Designing a minibinder against a lactoylglutathione lyase family enzyme

The target is a catechol 2,3-dioxygenase-like lactoylglutathione lyase family enzyme from Actinomycetospora: MTSTDSRPAFGGFHHVAVTASDVETSVAWYQRVFGMDRLPPRFPHHGPDAKGYATVLVEPETGMCLAVEHHPDNDGVPADELRCGVDHIAFAMVSRDAMDSWASWLDSLGIAHSGVVDATDPAPYSALVFRDPDNVQLELFHMDQG

Our first lead is a 70-residue minibinder: KKYEFKFKLPNVSIEVTEDSPEEVAEEQSKKINEIAKSQSAPMKKILFLLAFQVKMAVKYGLDSGIEEIQ

Predicted starting complex, target first:
Amino acid sequence: MTSTDSRPAFGGFHHVAVTASDVETSVAWYQRVFGMDRLPPRFPHHGPDAKGYATVLVEPETGMCLAVEHHPDNDGVPADELRCGVDHIAFAMVSRDAMDSWASWLDSLGIAHSGVVDATDPAPYSALVFRDPDNVQLELFHMDQG
Amino acid sequence: KKYEFKFKLPNVSIEVTEDSPEEVAEEQSKKINEIAKSQSAPMKKILFLLAFQVKMAVKYGLDSGIEEIQ
Repeated sequence: MTSTDSRPAFGGFHHVAVTASDVETSVAWYQRVFGMDRLPPRFPHHGPDAKGYATVLVEPETGMCLAVEHHPDNDGVPADELRCGVDHIAFAMVSRDAMDSWASWLDSLGIAHSGVVDATDPAPYSALVFRDPDNVQLELFHMDQG
Repeated sequence: KKYEFKFKLPNVSIEVTEDSPEEVAEEQSKKINEIAKSQSAPMKKILFLLAFQVKMAVKYGLDSGIEEIQ
């Protein structure tokens, strides 16, 4: 049967975009923390009234793409997950040991974070939260494939 | 005048020189598409995105990473 009554296929997340009050500060921060490579071109915003651009960071091993968005009219108000929108961005950790290694890495960079929090109910997982320069909530997350 | 695009990623190097930014954008896209055939899925995604962004930046007069030489 060649019915079209089911959802068409899609490929998951292609990229995530964060708005930055100072794009160059945030690009440098994400490069320092995550070791991403900056792609040389800027990506234009769409639409006739668009005034900004994105700078795209990539991580070649995972294929992760993060866009750091510049909006000339940005008001500089930090992110606040109490407002409706994206609450946080979670990054996958390859193992529980990686959680400890990343906590030490963030400490070495002088970046404040929650420490690794382990939980077992309803199933084992670990999380660590911290903030980007505009207070966007970031999370390192590990769950056993058990 | 000549225009050049140079960029490196782990195990990938791209260098193109042509007579205009538009030609650089097209030639880098061709080279990237060829290189991508032998790359992992994560690297293919990044390479296709790069080729696309260079073309878009040239089209919209944004900073494309293409440099005028001489």

The binder's first strand, second helix and following loop cover a largely nonpolar site, including target residues Leu39 to Pro44, Val56, Val58 and Pro60. All structures and outcomes here come from computation, not experiment. Residues belong to the binder unless marked as the target's.

Step 1. Gln53 rests against target Pro41, Phe43 and Val56, and Val54 against that same proline. Would Gln53Gly with Val54Leu tighten or loosen the grip? Result: Tighten it, by prediction, so this becomes the current lead. Both new residues only graze the target, while Leu49 trades target His14 and Cys65 for Phe43. Removing a polar side chain from nonpolar surroundings may help, but neither mutation is tested alone.

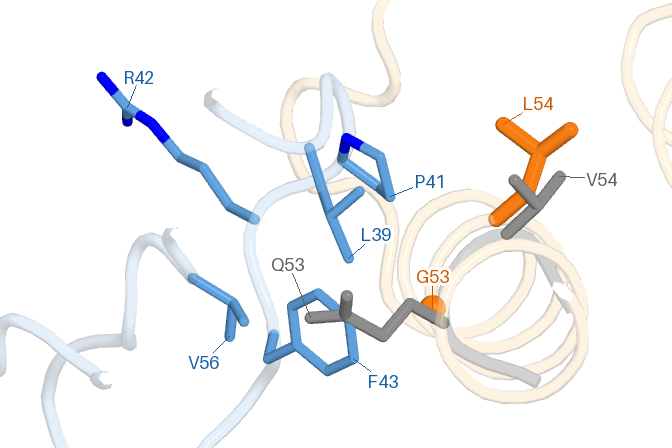
Gln53Gly and Val54Leu near target Pro41, Phe43 and Val56, with old side chains gray, new ones orange and target residues blue. Throughout, dashed lines are the polar contacts of just the one model drawn; the text counts only contacts that most of the models share.

Step 2. Gly53 skims target Pro41 to Phe43, and Ser64 skims target Pro40 and Pro41. Which way do Gly53Leu and Ser64Thr shift affinity? Result: Downward; predicted affinity drops, and the lead stands. Thr64 stays peripheral. Leu53 meets target Leu39, Pro41, Phe43 and Val56, but Leu49 loses that phenylalanine, suggesting that bulk at 53 competes with its neighbour.

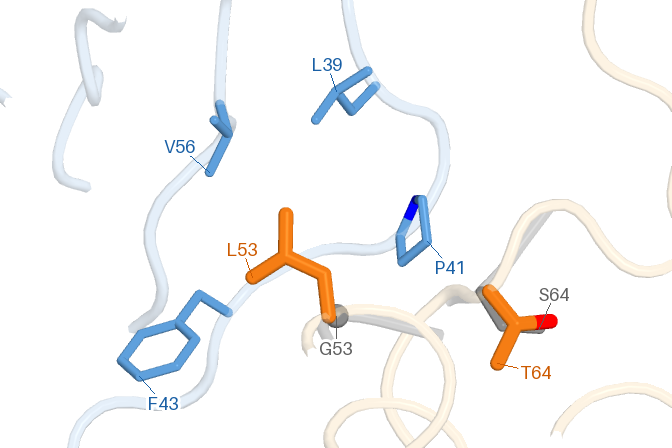
Gly53Leu and Ser64Thr with target Leu39, Pro41, Phe43 and Val56.

Step 3. Leu49 touches target Leu39 and Phe43; Asp63 lies against target Arg42, their backbones hydrogen-bonded. Would Leu49Trp with Asp63Gln make the binder better? Result: Probably not; it looks worse and is dropped. Trp49 reaches target His14, His15, Phe43, Val56 and Cys65, but Gln63 lets go. Losing the loop's anchor may outweigh the added packing.

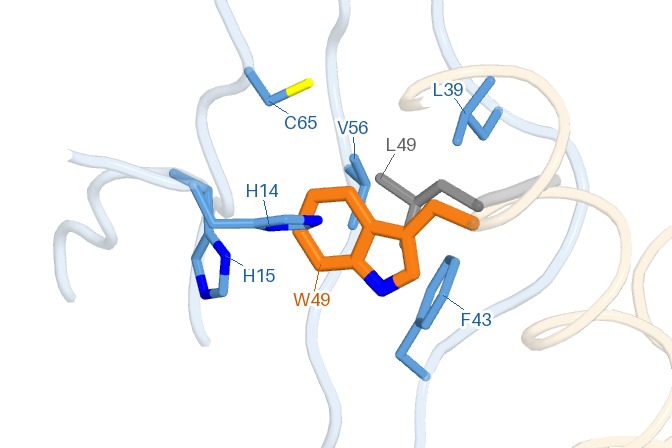
Leu49Trp among target His14, His15, Phe43 and Cys65.

Step 4. Strand residue Leu9 contacts target Asp37, while Ser64 hardly reaches target Pro40 and Pro41. Could you say whether Leu9Asn with Ser64Arg favours binding? Result: No, the pair is predicted to be strongly unfavourable and is discarded. Arg64 finds target Pro44, Ala50 and the His45 backbone, but Asn9 makes little contact and the binder shifts. Phe7 and Leu62 both lose nonpolar packing, a plausible cost.

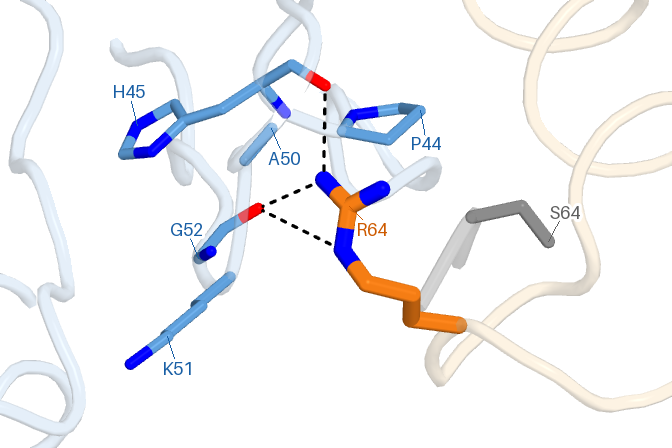
Ser64Arg near target Pro44, His45 and Ala50, with the old binder laid onto the new pose.

Step 5. Met56 leans on target Pro44, and Ala57 brushes target Pro41 and Arg42. Would Met56Ile and Ala57Ser tighten or loosen the grip? Result: Neither is expected, so the lead stays. Both helix positions keep their partners, and isoleucine apparently covers the proline about as well as methionine.

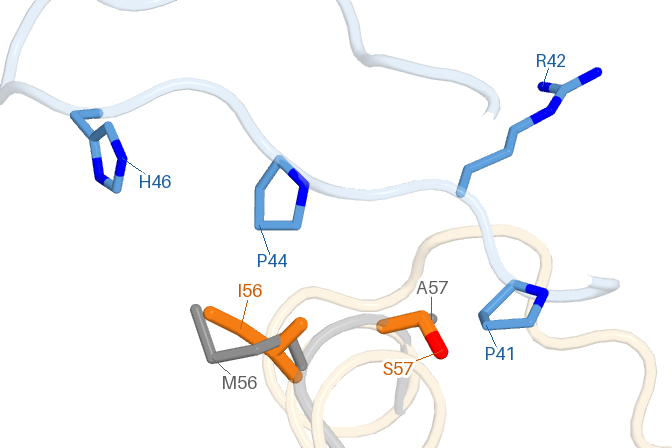
Met56Ile and Ala57Ser beside target Pro41, Arg42 and Pro44.

Step 6. Pro42 sits on target Thr62, and Leu49 on target Leu39 and Phe43. In which direction do Pro42Ala and Leu49Tyr move affinity? Result: Upward; computed affinity rises, giving a new lead. Ala42 makes only glancing contact, while Tyr49 spans target His14, His15, Phe43, Val56 and Cys65. An aromatic ring with a polar tip plausibly suits this mixed pocket, though the alanine may contribute.

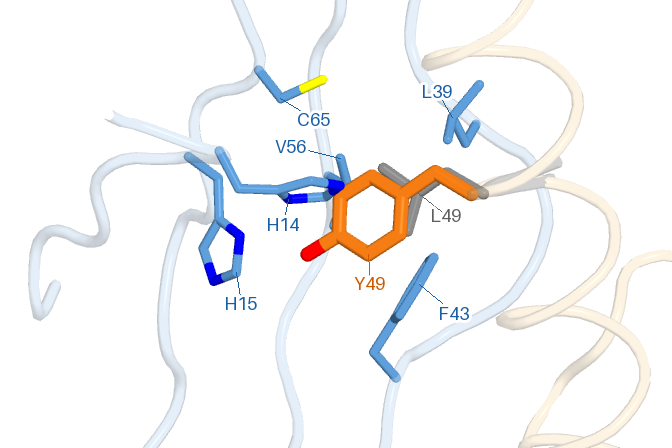
Leu49Tyr among target His14, His15, Phe43, Val56 and Cys65.

Step 7. Phe52 contacts target Phe43, and Tyr60 contacts target Pro44. Would Phe52Tyr with Tyr60Arg improve the binder? Result: Probably not; it looks unchanged, and neither is kept. Both contacts survive, and Arg60 adds a hydrogen bond to the target's His45 backbone, perhaps merely replacing one made with water.

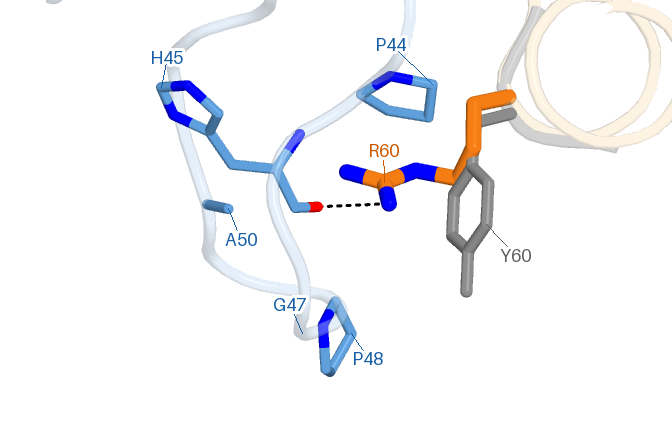
Tyr60Arg near target Pro44 and His45.

Step 8. Loop residue Pro10 meets target Pro60, and Met56 meets target Pro44. May I ask whether Pro10Lys with Met56Glu is favourable for binding? Result: Yes, favourable as modelled, and both are carried forward. Each keeps its proline contact, and Glu56 hydrogen-bonds to target His46. Leu9 gains target Pro60 and Tyr60 gains target His46. Together these may outweigh the loss of Phe52's packing and of Asp63's salt bridge to target Arg42.

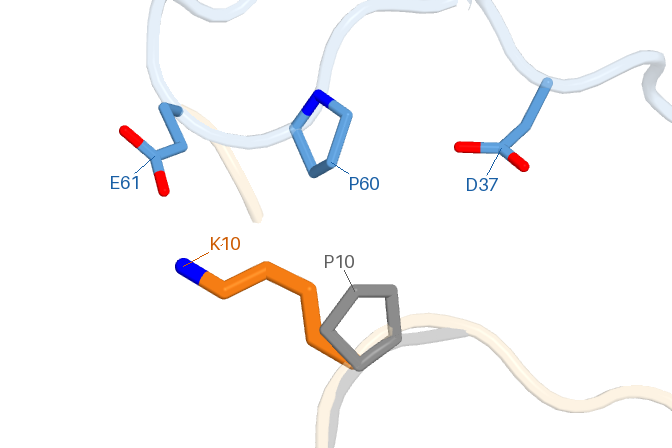
Pro10Lys beside target Asp37, Pro60 and Glu61.

Step 9. Lys45 lies along target His14 and hydrogen-bonds to the backbones of target His14 and Gly63; Leu54 grazes target Pro41. Would Lys45Arg and Leu54Arg tighten or loosen the grip? Result: Loosen it greatly, by prediction; the lead holds. The variant cannot be placed reliably, so its contacts are unknown. Arginine may be too broad for the lysine's niche, or too polar beside the proline.

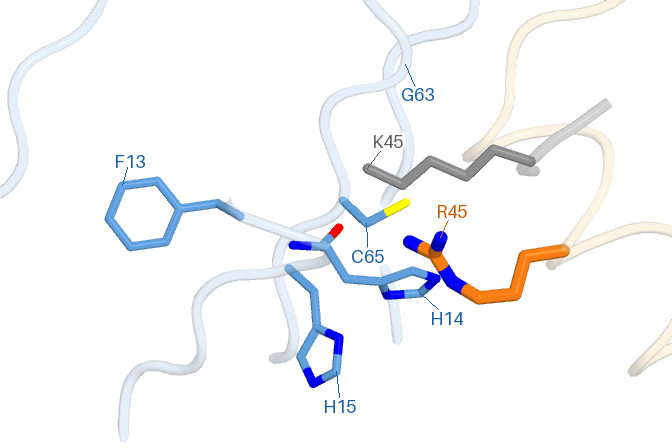
Lys45Arg near target His14 and Gly63, with the variant laid onto the earlier pose.

Step 10. Gln28, on the first helix, has no lasting target contact, and Phe52 now only brushes target Phe43. Would Gln28Ala with Phe52Asn make the binder better? Result: Probably, yes, and it becomes the current lead. Neither new residue engages the target. Leu54 settles onto target Pro41, but the contacts do little to explain the gain.

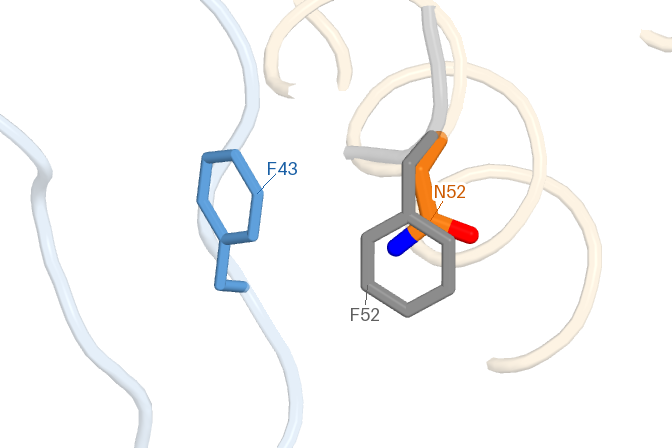
Phe52Asn with target Phe43.

Step 11. Neither Lys55 nor the terminal Gln70 holds the target steadily. Could you say whether Lys55Leu with Gln70Asn favours binding? Result: Neutral in the prediction, and not retained. The replacements also lack partners, which probably accounts for it.

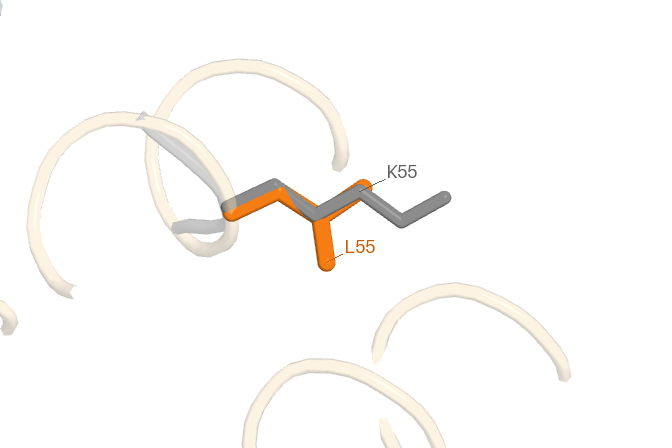
Lys55Leu, with no target residue close enough to draw.

Step 12. Tyr60 covers target Pro44 and His46, while Gln70 is unengaged. Would Tyr60His and Gln70Asn tighten or loosen the grip? Result: Neither, as modelled, so the lead remains. Asn70 stays free, His60 keeps only the proline, and Glu56 loses its hydrogen bond to target His46. That histidine therefore seems a dispensable partner.

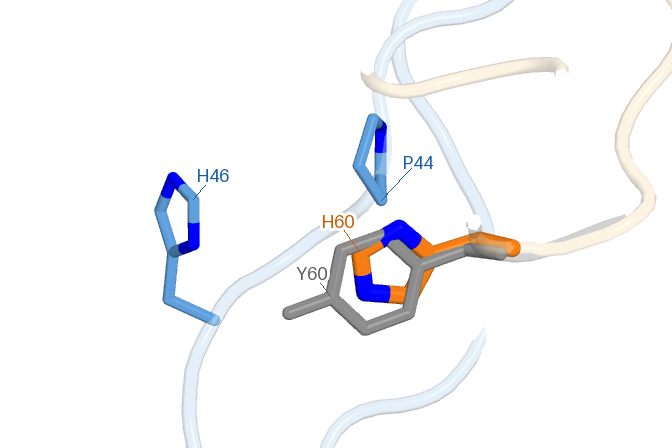
Tyr60His beside target Pro44 and His46.

Step 13. Ile46 presses on target Val58 and Pro60, and loop residue Gly65 skims target Pro40. Which way do Ile46Thr and Gly65Ser shift affinity? Result: Sharply downward, by computation, and the pair is dropped. Ser65 now rests on target Pro40, but Thr46 keeps only target Val58, and Tyr49 exchanges target His15 for Leu39. Despite gains nearby, a smaller, polar residue at 46 may cover this nonpolar patch poorly.

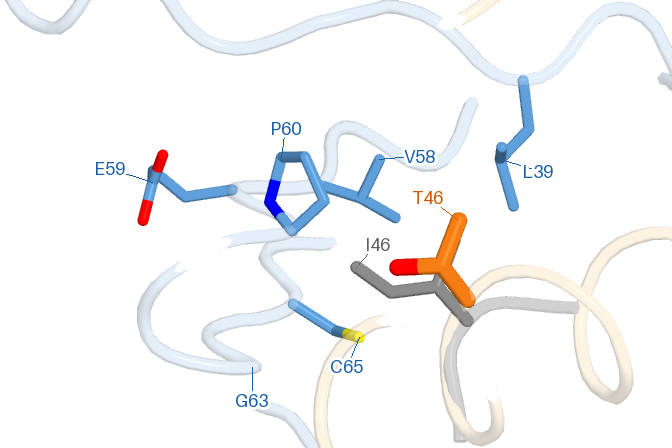
Ile46Thr near target Val58, Pro60 and Gly63.

Step 14. Ser13, on the second strand, and Lys30, on the first helix, lack steady target partners. Would Ser13Glu with Lys30Arg improve the binder? Result: Probably not; it looks unchanged, and we keep the lead. Both remain off the interface, where the target presumably senses little of them.

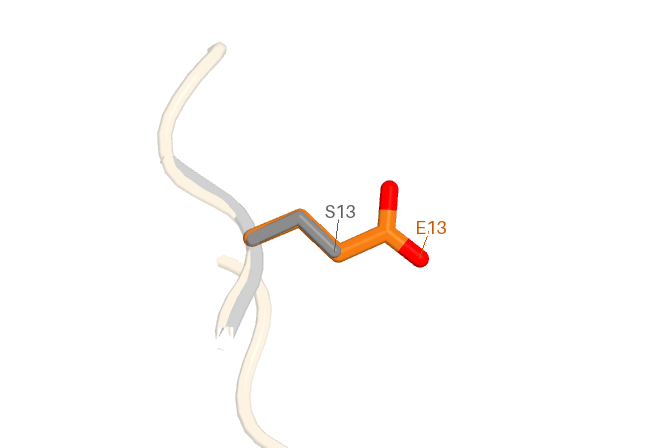
Ser13Glu, with no target residue near enough to show.

Step 15. Glu56 touches target Pro44 and hydrogen-bonds to target His46; Asp63 pairs backbones with target Arg42. May I ask whether Glu56Tyr with Asp63Thr favours binding? Result: No, it is predicted to be very unfavourable and is set aside. Tyr56 scarcely reaches the proline, Thr63 disengages, Tyr49 loses target His15, and Tyr60 loses target His46. As in step 3, the released loop is a suspect, though either mutation could be responsible.

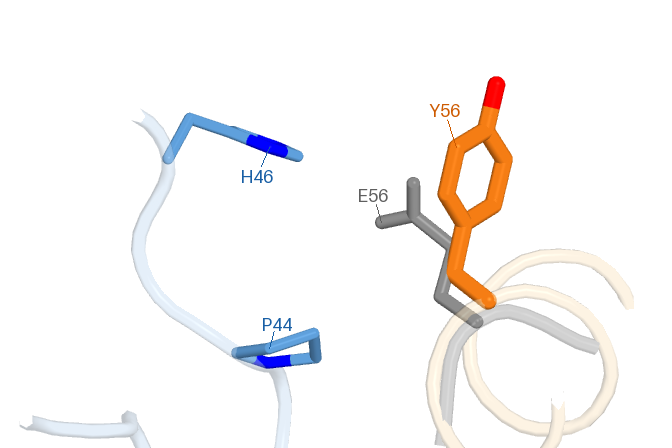
Glu56Tyr near target Pro44 and His46.

Step 16. Ile46 still covers target Val58 and Pro60, and Asp63 holds target Arg42. Would Ile46Leu and Asp63Tyr tighten or loosen the grip? Result: Loosen it, the prediction says, so the lead stands. Both keep their contacts, backbone bond included, and Leu46 adds target Gly63. The contacts leave this unexplained; isoleucine's shape or aspartate's charge beside the arginine may matter.

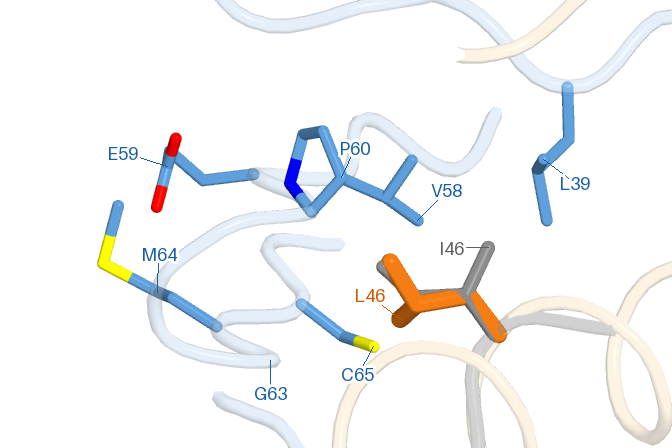
Ile46Leu among target Val58, Pro60 and Gly63.

Step 17. Lys10 rests on target Pro60 and forms a salt bridge with target Glu61; Ser13 has no steady partner. In which direction do Lys10Gly and Ser13Thr move affinity? Result: Neither; predicted affinity is about the same, and the lead stays. Neither new residue holds the target, suggesting that the lysine's contacts are worth little, as is common for surface salt bridges.

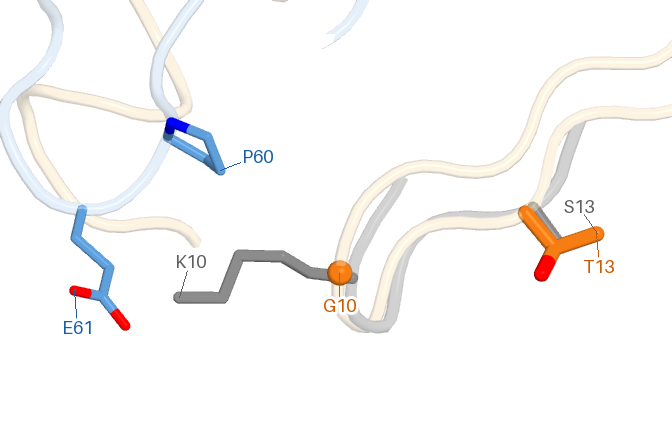
Lys10Gly and Ser13Thr with target Pro60 and Glu61.

The best design is the lead from step 10, predicted to be far better than the start. It carries Pro10Lys, Gln28Ala, Pro42Ala, Leu49Tyr, Phe52Asn, Gln53Gly, Val54Leu and Met56Glu.

Its sequence is: KKYEFKFKLKNVSIEVTEDSPEEVAEEASKKINEIAKSQSAAMKKILFYLANGLKEAVKYGLDSGIEEIQ

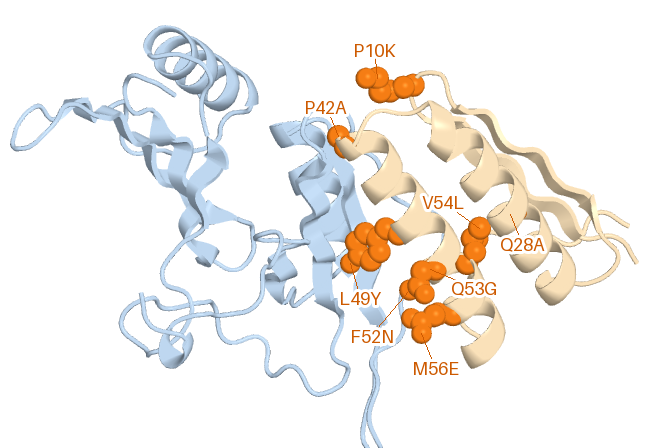
The final complex, with the target pale blue, the binder pale orange and side chains that differ from the start as orange spheres.

So what does this target want? Because mutations come in pairs, single-position preferences are inferences. The predictions favour nonpolar cover: Phe5, Phe7, Leu50 and Leu54 over target Leu39 to Pro41, Leu9 and Ile46 around target Pro60, and Leu62 on target Pro44. They favour lysine at 45 for its bonds to the target backbone, glycine at 53, and tyrosine at 49, which in the final model also hydrogen-bonds to target His15. Aspartate is preferred at 63, against target Arg42; every variant replacing it fares worse.

Positions 10, 52 and 60 appear tolerant, while 56 seems to need a side chain that stays on target Pro44. The predictions argue against bulk at 53, small polar residues at 9 or 46, and the pairs placing arginine at 45, 54 or 64. Above all, they favour preserving the existing anchors over adding contacts at their expense.